# Designing a minibinder for a DUF7455 protein

The site on this DUF7455 domain-containing protein from Actinomycetes posed a mixed chemical problem. Part of it was a loop rich in charged side chains and exposed backbone groups, which need polar partners once water is pushed away. Beside it lay a hydrophobic patch of leucine, phenylalanine and valine.

Target sequence: MNATATRELTTADRCDKCGAQAYIRATLASGGQLLFCAHHARAVEESLRPQTSEWLDESDQLTVNA

Starting 92-residue minibinder: SPSYSPTLKMVPLLDGTAFVSGYYYDSEEDYENGKAYNFEGHENGIMPFKEAIKAIKKILKKAKKRASKKMYKELKKMAKKALKELEKLLNQ

Structure prediction before any mutation:
Amino acid sequence: MNATATRELTTADRCDKCGAQAYIRATLASGGQLLFCAHHARAVEESLRPQTSEWLDESDQLTVNA
Amino acid sequence: SPSYSPTLKMVPLLDGTAFVSGYYYDSEEDYENGKAYNFEGHENGIMPFKEAIKAIKKILKKAKKRASKKMYKELKKMAKKALKELEKLLNQ
């Protein structure tokens, strides 16, 4: 399933916490960027997301049960 | 152009805390499979600047004892930059 999906993140993008494939990119107001796998993104989202200017989440494409 | 390299990241946040994380690989096979050794618990995550300094120093201490010489050398370079920045932030 990928007929209309366009991703910014690729398999070369790795989670900053564990090195697995990243599906989330957090952009801080300072311009700094952090990458997360779905697991670690969930672990930090509550504390980190309010401090971001962008929270790109591409993980929903991988968990759809249609 | 080695086939694998470690990561140590310190990113300051707006509230006097920083995101800190470090990981390295035990082998090229582990790198290709995305199987990093990371520092769990208190050494990584979001923490105040003073705790971030302690966490980075602890990462280096553990890496010196466990990681390959190559991985430790690269982590040390990254850590020196991060520690310099944190000291500056604490003194502003």

All structures and binding effects described here were predicted by computer, and none was measured in a laboratory.

In the starting model, binder Lys9, Ser21 and Tyr23 met the target loop around Asp16, while binder Val11, Leu13, Phe19 and Ile46 covered the hydrophobic patch. A script made each candidate by introducing substitutions into the template, meaning the best design so far.

1. Y25D ranked lower than the template. Binder Tyr25 sat in a loop, grazing target Arg14 and Gly19. Aspartate might in principle have paired with the arginine, but the candidate had no reliable predicted pose. The aromatic ring may have contributed more than its light contact suggested.

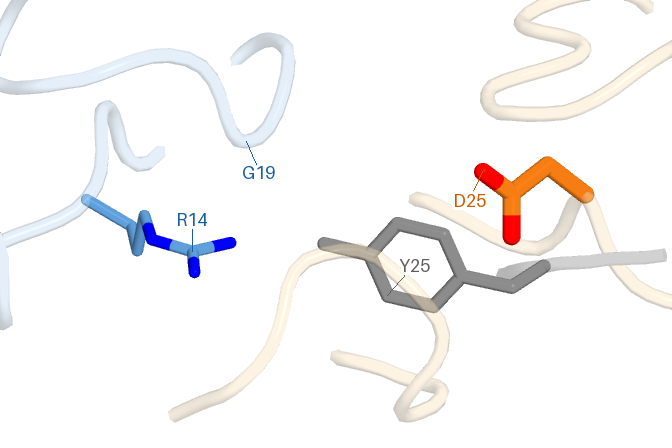
Y25D laid onto the template's pose, with the old side chain in gray, the new one in orange, and target Arg14 and Gly19 in blue. These views use one predicted model apiece and draw its polar contacts as dashes; the description keeps to bonds found in a majority of the models.

2. F19V with Y23N underperformed in silico. On the binder's second strand, Phe19 had rested against target Leu34 and Phe36, while Tyr23 lay along Asp16 to Gly19 and hydrogen-bonded to the Cys15 backbone. The smaller replacements probably covered both surfaces less well, although the new complex was too uncertain to show this.

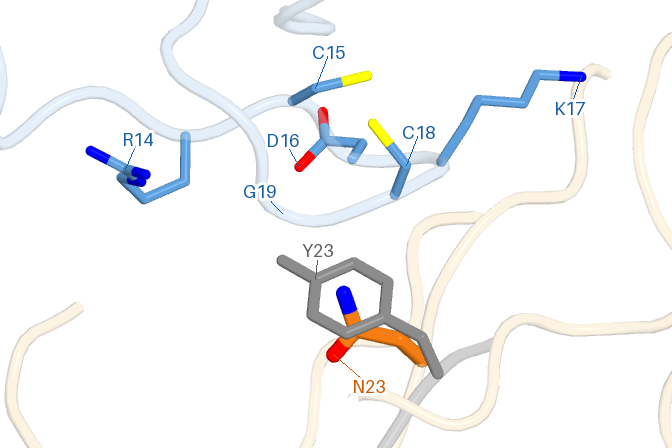
Y23N beside the target loop from Arg14 to Gly19.

3. S21Y was expected to reduce affinity. Binder Ser21, on the second strand, had hydrogen-bonded to the backbone of target Asp16. Tyrosine also carries a hydroxyl, but at the far end of a large ring. No dependable pose emerged, perhaps because that ring could not fit so near the target backbone.

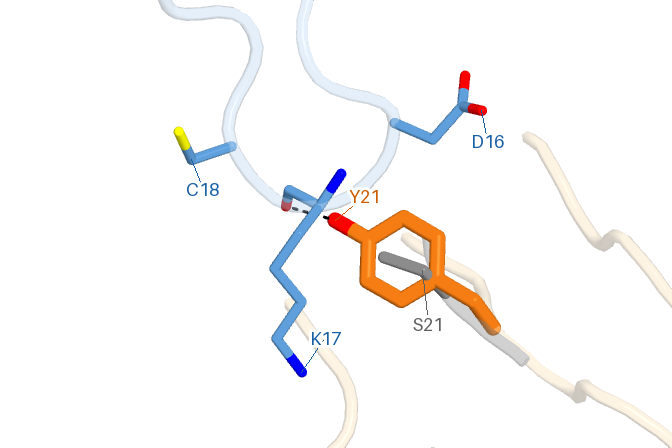
S21Y with target Asp16, Lys17 and Cys18.

4. A36K ranked about level with the template and was not kept. Binder Ala36 had only brushed target Cys18, whereas lysine reached from the same loop position to hydrogen-bond with its backbone. Binder Asn44 also gained contact with target Val44. However, binder Tyr23 lost its bond to Cys15 and its packing against Asp16 and Cys18, so gains and losses may have cancelled.

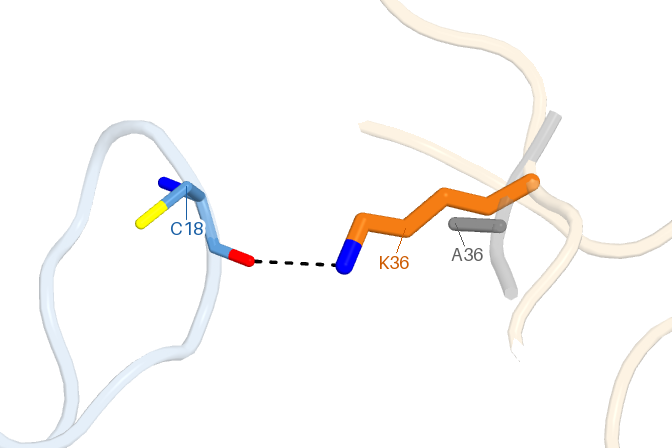
A36K near target Cys18, with the old binder laid onto the new pose.

5. Together, S21L and G34Y ranked far lower. Leucine removed the hydroxyl that had bonded to target Asp16. Tyrosine added a ring where a binder loop glycine had skimmed target Arg14, Cys18, Gly19 and Ala20. Crowding at either position was plausible, but there was no trustworthy model to confirm it.

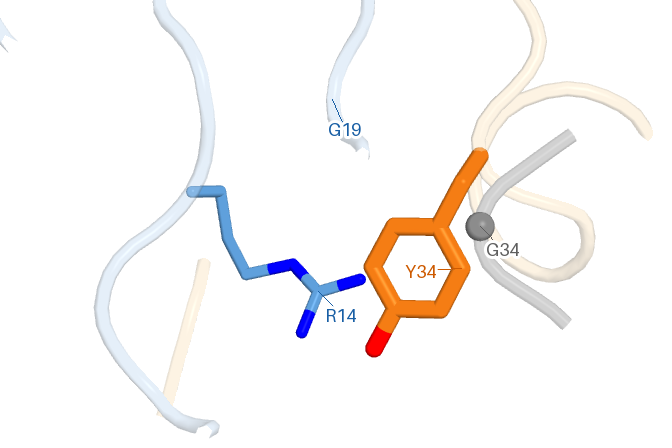
G34Y with target Arg14 and Gly19.

6. The candidate carrying K9Q and F19A underperformed in silico. Lys9, on the binder's first strand, had formed a salt bridge with target Asp16, hydrogen-bonded to the Gln33 backbone and leaned on Leu34. Glutamine lacked its charge, and alanine lacked the ring that had covered target Leu34 and Phe36. The pose became uncertain, and either loss could have been responsible.

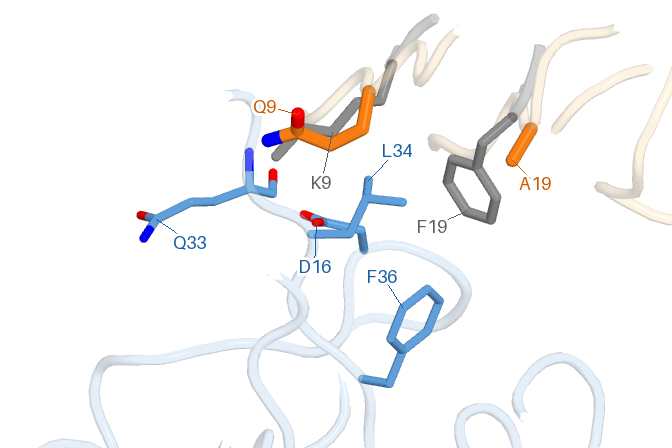
K9Q and F19A with target Asp16, Gln33, Leu34 and Phe36.

7. F19K plus A36V was expected to reduce affinity. Lysine brought a charge to the binder position facing hydrophobic target Leu34 and Phe36, while valine enlarged a loop residue near target Cys18. Burying a charge is costly, which made F19K the likelier cause, but the substitutions were not separated and the binder could not be placed reliably.

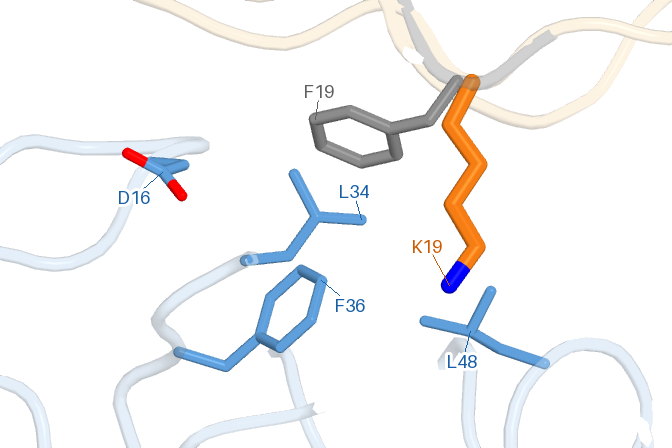
F19K laid onto the template's pose, with target Asp16, Leu34, Phe36 and Leu48.

8. K9L on its own ranked lower. Leucine could offer a nonpolar surface to target Leu34, but neither a salt bridge to Asp16 nor a side-chain hydrogen bond to Gln33. Although no convincing pose was found, the result suggested that the charged tip of binder Lys9 mattered, consistent with candidate 6.

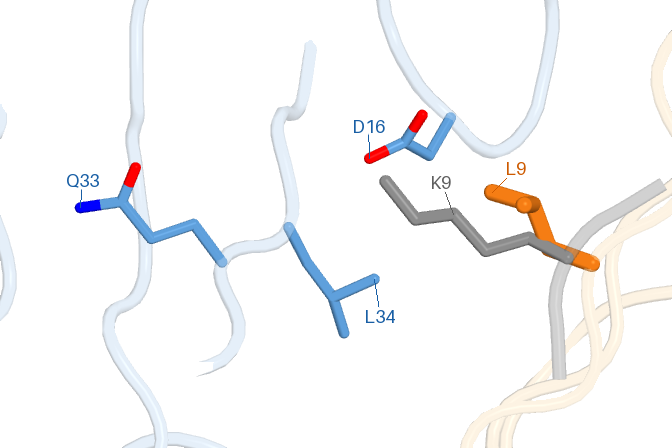
K9L with target Asp16, Gln33 and Leu34.

9. E40G outperformed the starting design in silico and became the template. Neither residue at this binder loop position made steady contact with the target. Elsewhere, binder Phe19 gained packing against target Lys17, binder Tyr25 settled against Gly19, and binder Asn38 hydrogen-bonded to the Lys17 backbone. Glycine's flexibility, or the removal of a negative charge, may have let the neighbouring residues fit better.

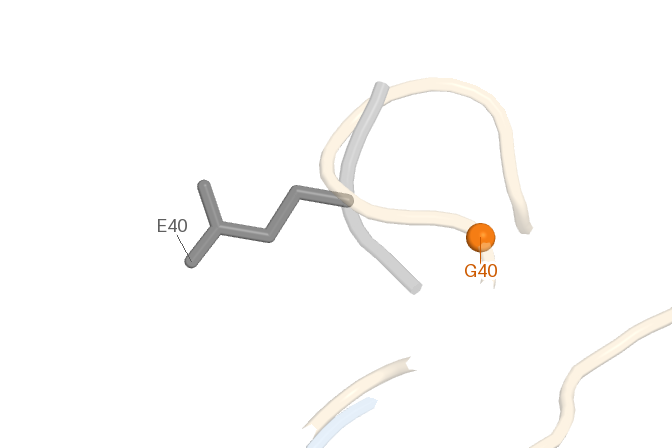
E40G with the old binder laid onto the new pose and no target residue near enough to draw.

10. L14A combined with G22A ranked lower than the new template. Binder residue 14, on the first strand, hydrogen-bonded to target Gln51 through its backbone, and alanine preserved that bond. Residue 22, on the second strand, had no lasting target contact in either form. The contacts did not explain the decline.

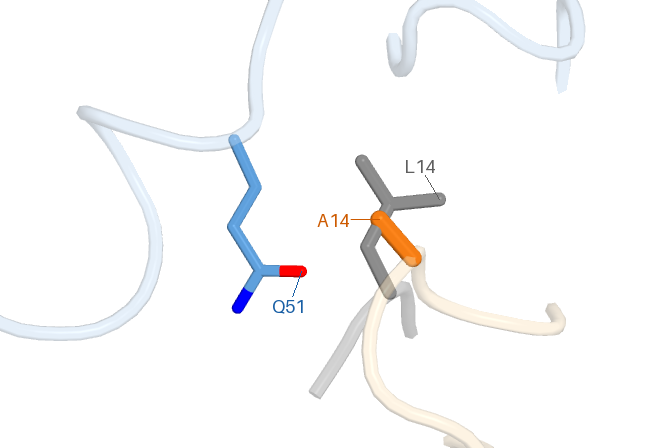
L14A beside target Gln51.

11. S1N with L8F was expected to enhance affinity, and both were carried forward. These positions, at the binder's N-terminus and on its first strand, did not steadily touch the target before or after. Binder Asn44 gained packing against target Lys17 and a hydrogen bond to its backbone, while binder Asn38 lost its bond there. Any benefit was probably indirect and could not be assigned to either substitution.

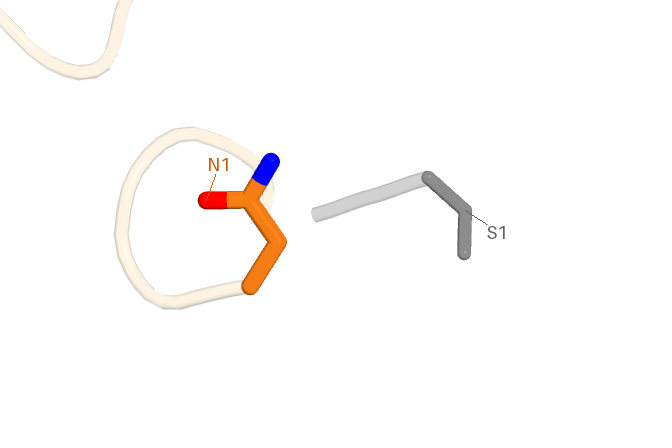
S1N with the old binder laid onto the new pose and no target residue within drawing range.

12. L13M and N38R together underperformed in silico. Binder Leu13, on the first strand, had nestled against target Leu28 and Leu48. Methionine kept Leu28 but exchanged Leu48 for Gln51, and neighbouring binder Leu14 lost its backbone bond to Gln51. In the binder loop, Arg38 lay against target Cys18 where asparagine had grazed Lys17, and binder Ile46 gained contact with Val44. These additions apparently did not make up for the losses.

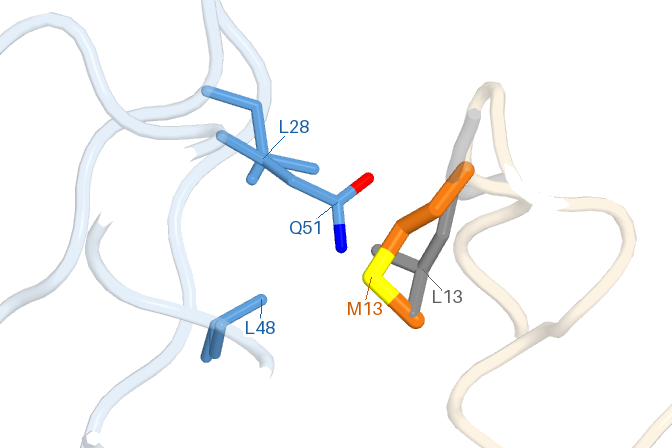
L13M among target Leu28, Leu48 and Gln51.

13. With L13V alone, the candidate ranked lower. The shorter valine still touched target Leu28 but no longer reached Leu48. Binder Val11 shifted from target Leu28 to Gly32, and binder Phe19 and Asn44 stopped packing against Lys17. Methionine and valine had both lost Leu48, suggesting that leucine's shape mattered as well as its hydrophobicity.

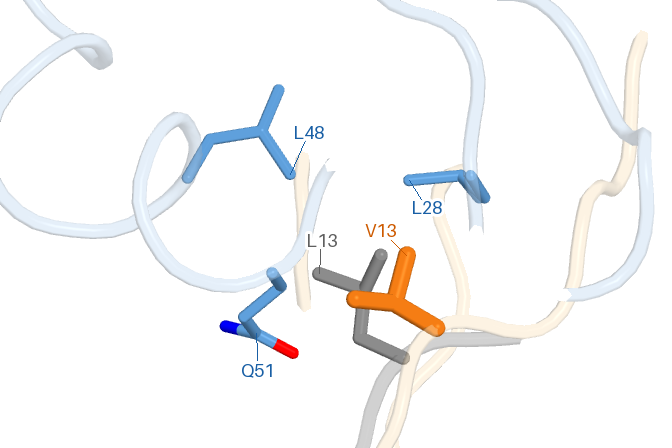
L13V among target Leu28, Leu48 and Gln51.

14. S21H plus N38Y was expected to reduce affinity sharply. Rings replaced both the binder serine that bonded to target Asp16 and the loop asparagine near Lys17, and no reliable pose resulted. Tyrosine, leucine and histidine at position 21 had now all appeared in lower-ranked candidates. That pointed to limited space, although only tyrosine had been tested alone.

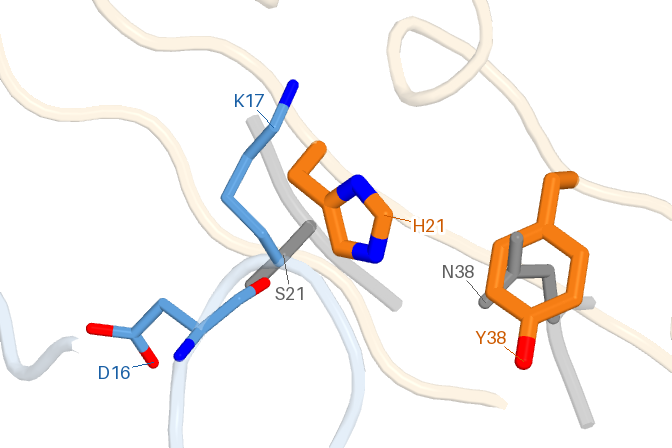
S21H and N38Y with target Asp16 and Lys17.

15. Y23F with A36R underperformed by a wide margin in silico. Binder Phe23 still lay against the target loop but lacked the hydroxyl that had bonded to the Cys15 backbone. Binder Arg36 put a positive charge near target Arg14, where alanine had only skimmed Cys18 and Gly19. Binder Ser21 gained packing against Asp16, but binder Phe19, Tyr25 and Asn44 lost interactions with the same loop. The missing bond and charge repulsion may both have contributed, though lysine at position 36 had been tolerated in an earlier template.

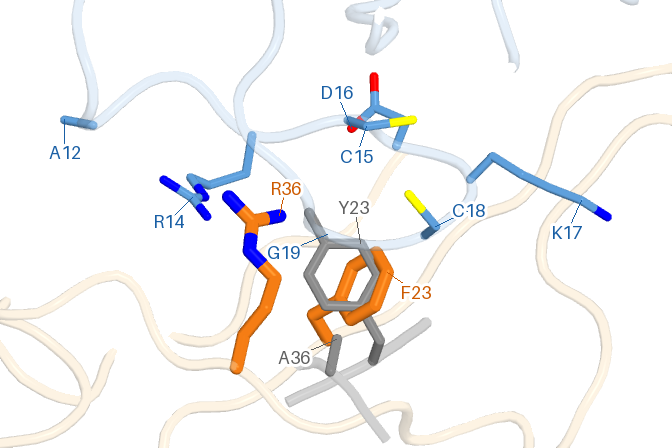
Y23F and A36R with target Ala12 and the loop from Arg14 to Gly19.

16. T17K with Y24I ranked higher and became the template. Neither binder position, on the second strand and in the following loop, held steady contact with the target before or after. Binder Ser21 gained packing against target Lys17, and binder Tyr23 against Lys17 and Cys18. Meanwhile, binder Val11 left target Leu28, and binder Asn44 lost its hydrogen bonding to Lys17. The pair may have seated the strand more snugly against the target loop, but their separate effects were unknown.

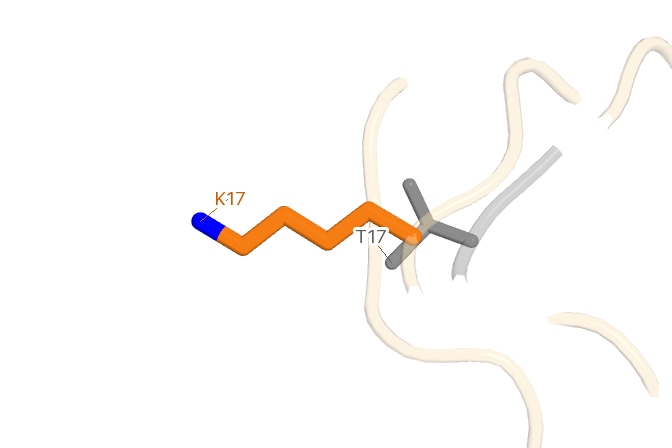
T17K, with no target residue close enough to draw.

Candidate 16 was the best design overall. It carried S1N, L8F, T17K, Y24I and E40G, ranked far higher than the start, and had a confidently predicted interface.

Final sequence: NPSYSPTFKMVPLLDGKAFVSGYIYDSEEDYENGKAYNFGGHENGIMPFKEAIKAIKKILKKAKKRASKKMYKELKKMAKKALKELEKLLNQ

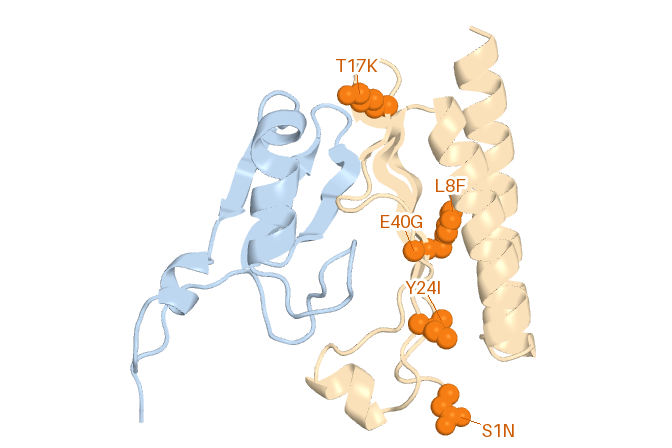
The final complex, with the target in pale blue, the binder in pale orange and the side chains that differ from the start as orange spheres.

At the target loop, the predictions favored a binder that supplied hydrogen bonds to exposed backbone. That meant a small serine at position 21 for target Asp16 and Lys17, and tyrosines at 23 and 25 for Cys15 and Gly19. A lysine at position 9 added the salt bridge to target Asp16 and a bond to the Gln33 backbone. In the final model, binder Tyr31 and Asn38 extended this network to target Arg14 and Lys17, respectively.

At the hydrophobic patch, the predictions favored an aromatic binder Phe19 over target Leu34 and Phe36, and binder Leu13 spanning Leu28 and Leu48. The backbone of binder Leu14 held target Gln51, while binder Asn44 and Ile46 covered Val44.

The computed results argued against bulk at binder position 21, loss of the charge at 9, small or charged residues at 19, and replacing Leu13, Tyr23 or Tyr25. Arginine near target Arg14 was also suspect, though several of these warnings rested on paired substitutions. Every predicted gain came from keeping the contact residues and changing positions that made no steady contact with the target.